# Side chains at a nanobody interface with VapC

The target is the bacterial ribonuclease VapC: MIVLDTNVLSETMKPDPDDRAMIWFRAQSRDRLFTTAITKVEMLYGLRTMEHSERKEKKSAVINAILNVDFAGKVLSFDRDAARRYAEIFASRKEAGRPIEEFDAMIAAIAQSKGAILATRNVKDFVNCDIEVVNPWAVS

The starting nanobody, numbered sequentially along its chain: EVQLVESGGGLVQAGGSLGLSCSASGLNFSSYDFGWYRQAPGKQREFVARIEPDGTIVYADTVKGRFTISRDNAKNTVYLQMNSLKPEDTAVYYCSSFLFLYTFYWGQGTLVTVSS

Every structure and every effect on binding described here is predicted by computation, not measured.

## CDR3 and the target's charged residues

The first variant carries F98R in the binder's CDR3, and computed binding goes up sharply. F98 has no lasting contact with the target, whereas arginine forms a salt bridge with target D70. That pairing probably outweighs having the target's positive R30 nearby, as well as the loss of hydrogen bonds from binder Y102 and T103 to the target backbone. This variant becomes the parent sequence, the best design so far and the basis for further swaps.

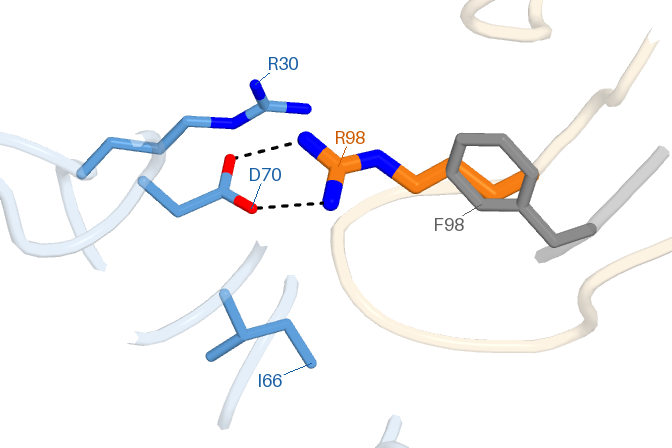
F98R beside target R30, I66 and D70, with the old side chain in gray, the new one in orange and target residues in blue. The close-ups each come from a single predicted structure, whose polar contacts are dashed; the text follows the consensus of the predictions, so the two can differ.

R98I, at the same position, is predicted to be very harmful. Isoleucine is short, branched and uncharged, so it cannot pair with target D70, and no reliable bound arrangement emerges. Losing the salt bridge is a likely cause, and the parent keeps R98.

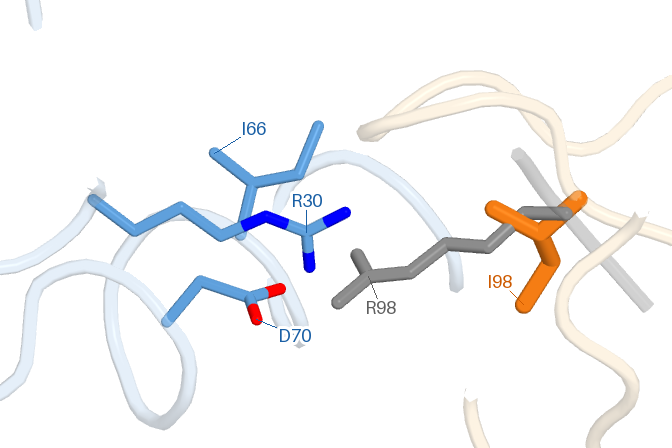
R98I with target R30, I66 and D70.

With V58L/L101R/Y102F/F104M, the nanobody is expected to be a much weaker binder. In the parent, V58 in CDR2 rests against target V69. In CDR3, L101 meets target D70 and F71, F104 covers V62, and Y102 lies along T12, P17 and M22 while hydrogen bonding to R26. The variant puts a charge beside an aromatic target residue and removes the tyrosine hydroxyl. Its placement is uncertain, and no single swap can be blamed. The parent stands.

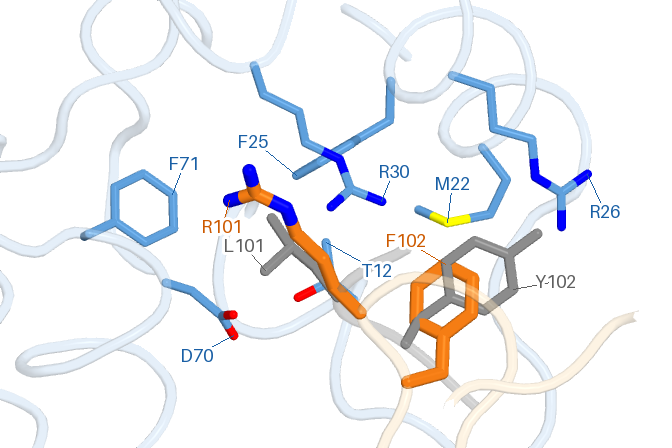
Y102F and L101R among target T12, M22, F25, R26, R30, D70 and F71.

## The loops facing target T12 and R30

The CDR3 swap T103S is predicted to be helpful. Serine keeps threonine's hydroxyl and drops its methyl group, and both residues only graze target T12. Elsewhere, binder F47 regains contact with target A65. The smaller side chain may let the nanobody settle differently, though the local contacts do not explain the gain. S103 enters the parent sequence.

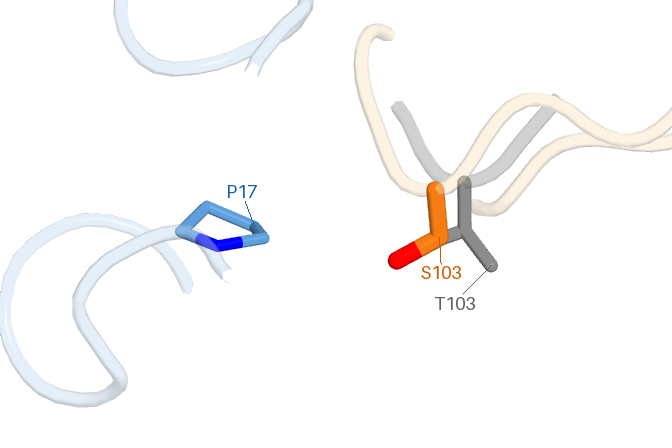
T103S near target P17.

Next comes D33Y/R50F/V58F/L101T, for which computed binding goes down steeply. The parent has salt bridges from D33 in CDR1 to target R30 and from R50 in CDR2 to target D70, and aromatic rings can replace neither. Binder V58, next to target V69, also grows bulkier, while a small polar residue replaces L101, which lies against target T12, F25, D70 and F71. Any of these could contribute to the failure to find a dependable complex, and none is kept.

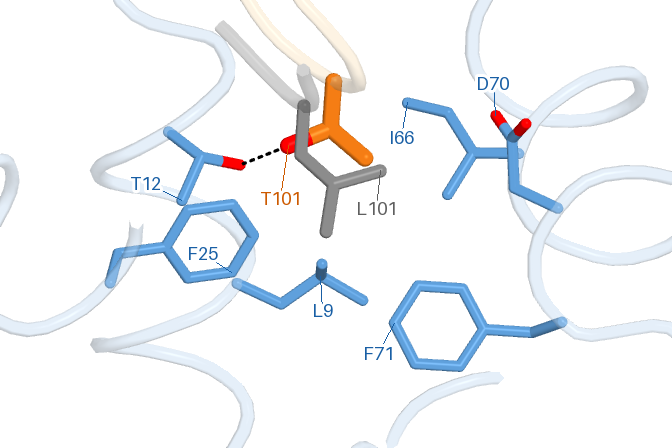
L101T amid target L9, T12, F25, I66, D70 and F71.

P53I, in CDR2, is predicted to be harmless, with no real gain either. Neither proline nor isoleucine stays in touch with the target. A backbone hydrogen bond to target T12 passes from binder L101 to Y102, apparently an even trade. The parent retains proline.

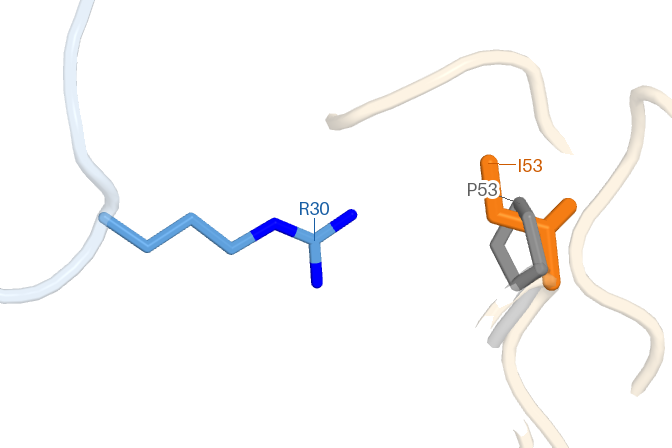
P53I and target R30.

The D33E/L101I variant is expected to be a far weaker binder. Both swaps look conservative, but glutamate lengthens the side chain that pairs with target R30, and isoleucine moves a branch closer to the backbone where L101 fits against target T12, F25, D70 and F71. The variant cannot be placed on the target with confidence. Shape may matter at one or both sites even when chemical class is preserved, and the parent is unchanged.

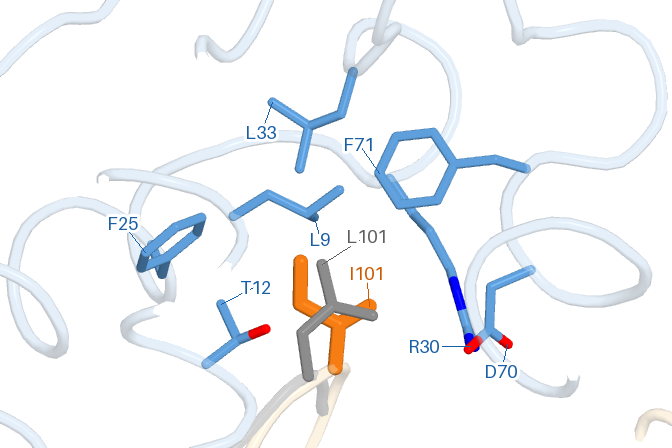
L101I with target L9, T12, F25, R30, L33, D70 and F71.

Computed binding goes up with Y102A/F104L, both in CDR3. Y102 spreads over target T12, P17, M22 and R26 and hydrogen bonds to R26. A102 instead touches target M13 and makes a backbone-to-backbone hydrogen bond with T12. At binder position 104, phenylalanine lies on target V62 and I66, while leucine turns to P15.

Their neighbours adjust too: binder F100 reaches target M22 and binder S103 reaches V62, although the salt bridge from binder D33 to target R30 disappears. Smaller side chains plausibly let the loop seat itself more closely, but the credit belongs to the pair. Both join the parent sequence.

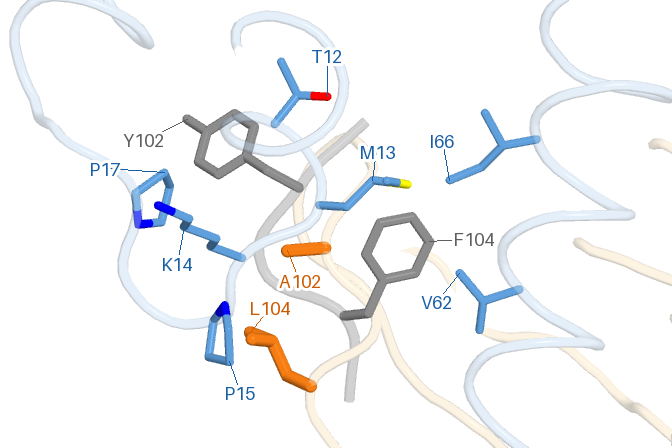
Y102A and F104L with target T12, M13, K14, P15, P17, V62 and I66.

## The patch at target V69 and D70, and the loops around it

R98Q is predicted to be harmful. Glutamine is polar but neutral, and it gives up the salt bridge to target D70 without making a lasting contact of its own. Binder V58 and S103 also lose touch with target V69 and V62. Polarity alone seems insufficient here, so arginine stays.

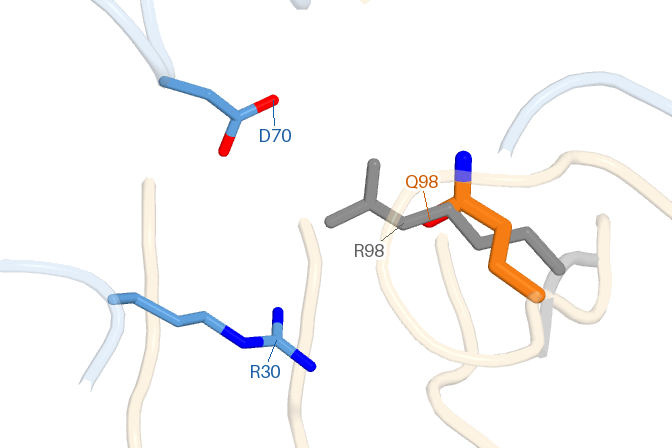
R98Q between target R30 and D70.

For S31D/F34Y in CDR1, computed binding holds about level. Neither position engages the target consistently before or after the swaps, which fits the neutral result, although binder R45 loses a backbone hydrogen bond with target E57. The pair is not adopted.

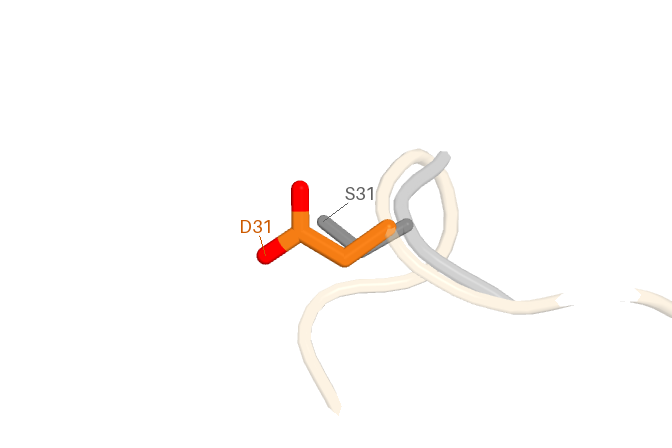
S31D, with no target residue close enough to be drawn.

The CDR2 swap V58A is predicted to be harmless. Valine sits against target V69, which the shorter alanine only brushes. Other contacts are traded: binder L101 gains target F71, for example, while binder L104 loses P15. A full contact at binder position 58 therefore looks dispensable, but with nothing gained overall, the parent keeps valine.

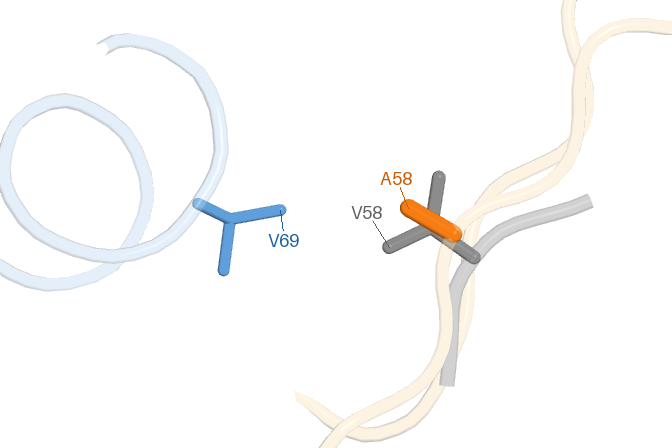
V58A opposite target V69.

R50K/L101I is expected to make a much weaker binder. Lysine preserves the salt bridge to target D70 and also touches V69. Isoleucine keeps leucine's contacts with target T12, F25, I66 and D70 and adds L9 and F71. However, the nanobody shifts on the target. In its framework, R45 loses its bonds with target E54 and E57, and F47 leaves target A65.

Extra local contacts can thus come with a poorer fit overall. This variant and D33E/L101I cast suspicion on isoleucine at position 101, but neither tests it alone. The parent remains as it is.

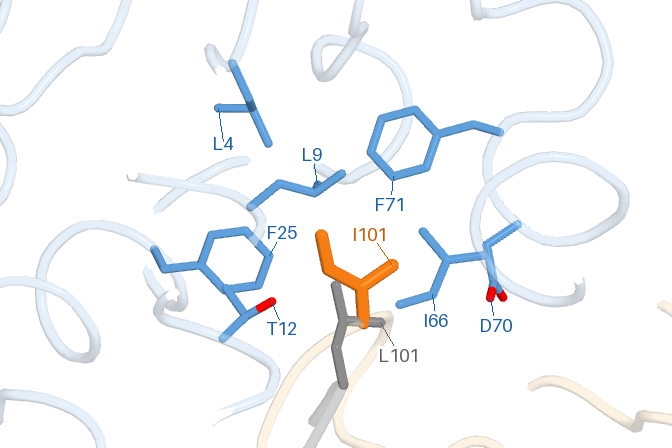
L101I surrounded by target L4, L9, T12, F25, I66, D70 and F71.

With R98N, computed binding goes down. Asparagine is neutral and shorter than glutamine, and it finds no steady partner in place of target D70. Binder V58 and S103 again lose their contacts. Phenylalanine, isoleucine, glutamine and asparagine each fare worse than arginine, which suggests that a long, positively charged side chain suits this site. R98 is retained.

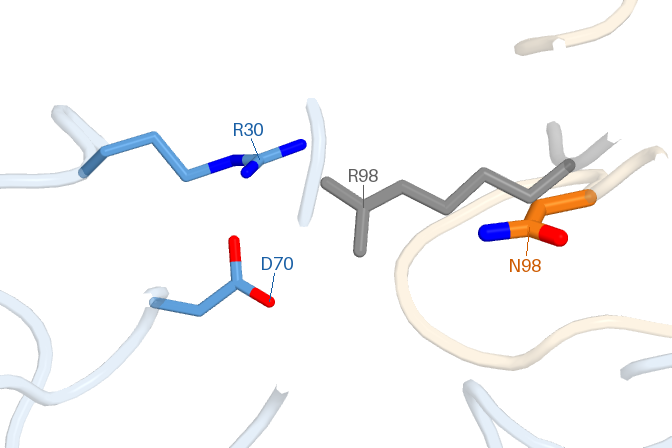
R98N with target R30 and D70.

## The surface from target M13 to R26, and the edges of the interface

The combination R50P/R98Q/F100I/A102F is predicted to be severely harmful. It removes the salt bridges that binder R50 and R98 make with target D70. It also takes away the F100 ring that lies against target M22 and R26, and puts a large ring where A102 nestles beside target M13. No trustworthy binding arrangement results. R98Q is already unfavourable alone, but the shares of the other swaps cannot be separated, and all are set aside.

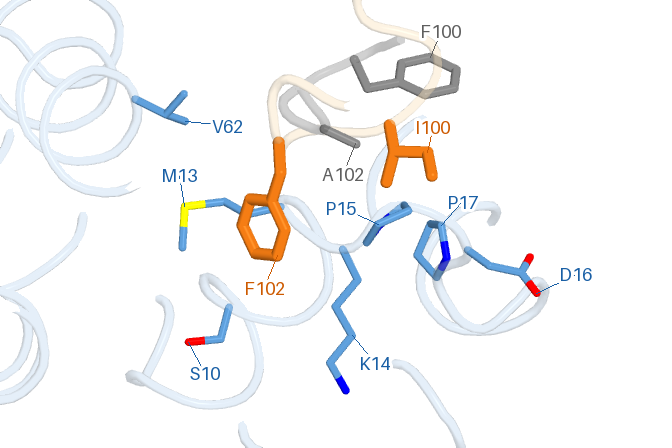
A102F and F100I, laid onto the earlier design's pose, with target S10, M13, K14, P15, D16, P17 and V62.

F34Y by itself is expected to give a weaker binder. This CDR1 position has no persistent target contact with or without the added hydroxyl, so any effect is presumably indirect. Among mixed changes elsewhere, binder A102 loses target M13 while binder D33 regains its salt bridge with target R30. The contacts do not explain why the swap is tolerated alongside S31D but not alone. The parent keeps F34.

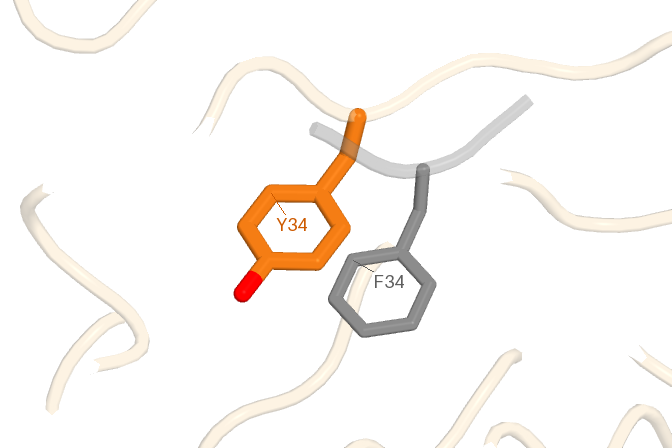
F34Y, with no target residue within drawing range.

N28T/S31D/I57T/L99R, spread over all three CDRs, is predicted to be helpful. Binder positions 28, 31 and 57 make no regular contact with the target before or after. R99, replacing a leucine that also makes none, comes near target R26, a like charge that would ordinarily repel it. Next door, binder F100 gains contact with target P17. That may contribute, but the contacts offer no clear explanation and no swap can be singled out. All four pass into the parent sequence.

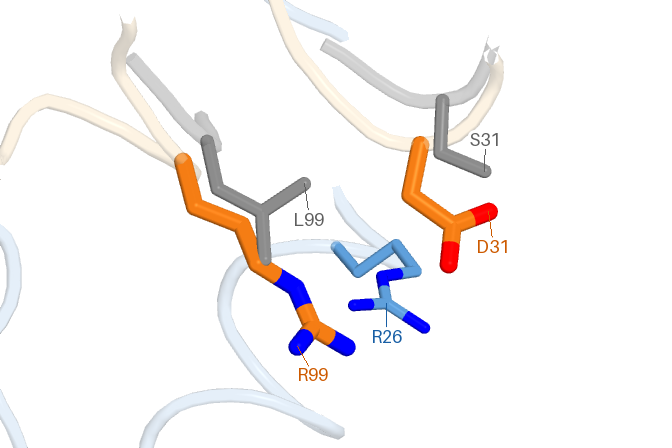
L99R and S31D, shown with target R26.

D54S in CDR2 leaves computed binding essentially unchanged. Neither aspartate nor serine holds a contact with the target, and the rest of the interface stays the same. The charge seems unimportant here, and the parent is left with D54.

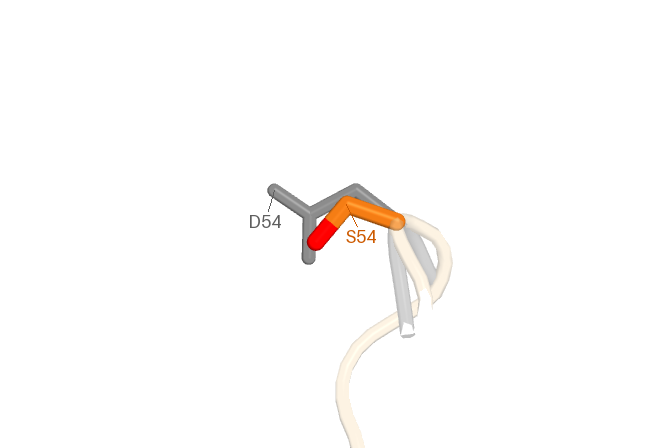
D54S, with no target residue near enough to show.

With L104A in CDR3, computed binding goes down a long way. Leucine lies against target P15, whereas alanine loses that contact and only skims V62. Since this swap is made alone, it points to a need for a substantial nonpolar side chain at this position. L104 stays.

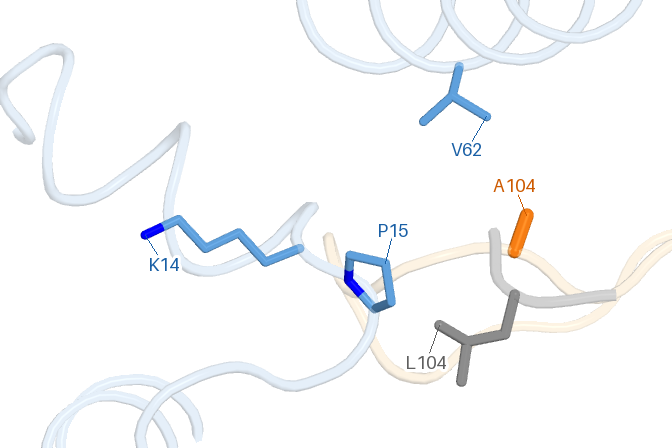
L104A with target K14, P15 and V62.

## The whole interface

The best design overall carries N28T/S31D/I57T/F98R/L99R/Y102A/T103S/F104L. It is expected to be a much stronger binder than the starting nanobody, and its interface is modelled with confidence.

Its sequence is: EVQLVESGGGLVQAGGSLGLSCSASGLTFSDYDFGWYRQAPGKQREFVARIEPDGTTVYADTVKGRFTISRDNAKNTVYLQMNSLKPEDTAVYYCSSRRFLASLYWGQGTLVTVSS

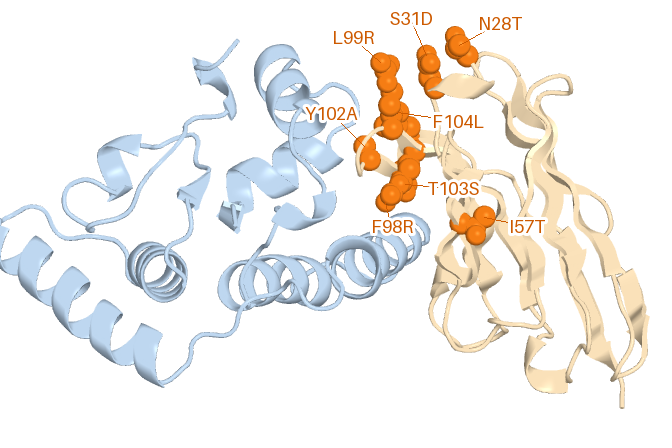
The final complex, with the target in pale blue, the binder in pale orange and side chains that differ from the start as orange spheres.

The predictions favor a binder that offers positive charge to target D70. Arginine at binder position 98 has the clearest support, even with target R30 close by, and binder R50 pairs with the same aspartate.

They also favor a CDR3 shaped to a largely nonpolar surface. Binder F100 covers target P17, M22 and R26, while L101 fits against target T12, F25 and I66 and hydrogen bonds to T12 through the backbone. Small residues suit binder positions 102 and 103, though alanine at 102 is supported only together with F104L. Position 104 needs enough nonpolar bulk to reach the target, as leucine does at P15.

The framework lies along a target helix. Binder Y37 and F47 cover target A61, A65 and V69, binder W106 rests on target K58, and binder Q39 and R45 supply polar partners for target E57 and E54. These framework residues are never swapped, so their importance is inferred from contacts alone. Binder positions 53, 54 and 58 tolerate the single swaps tried.

The predictions argue against a neutral residue at binder position 98, alanine at 104 and F34Y on its own. They also advise caution in replacing R50 or L101, since every variant that does so fares much worse, although always with other swaps present.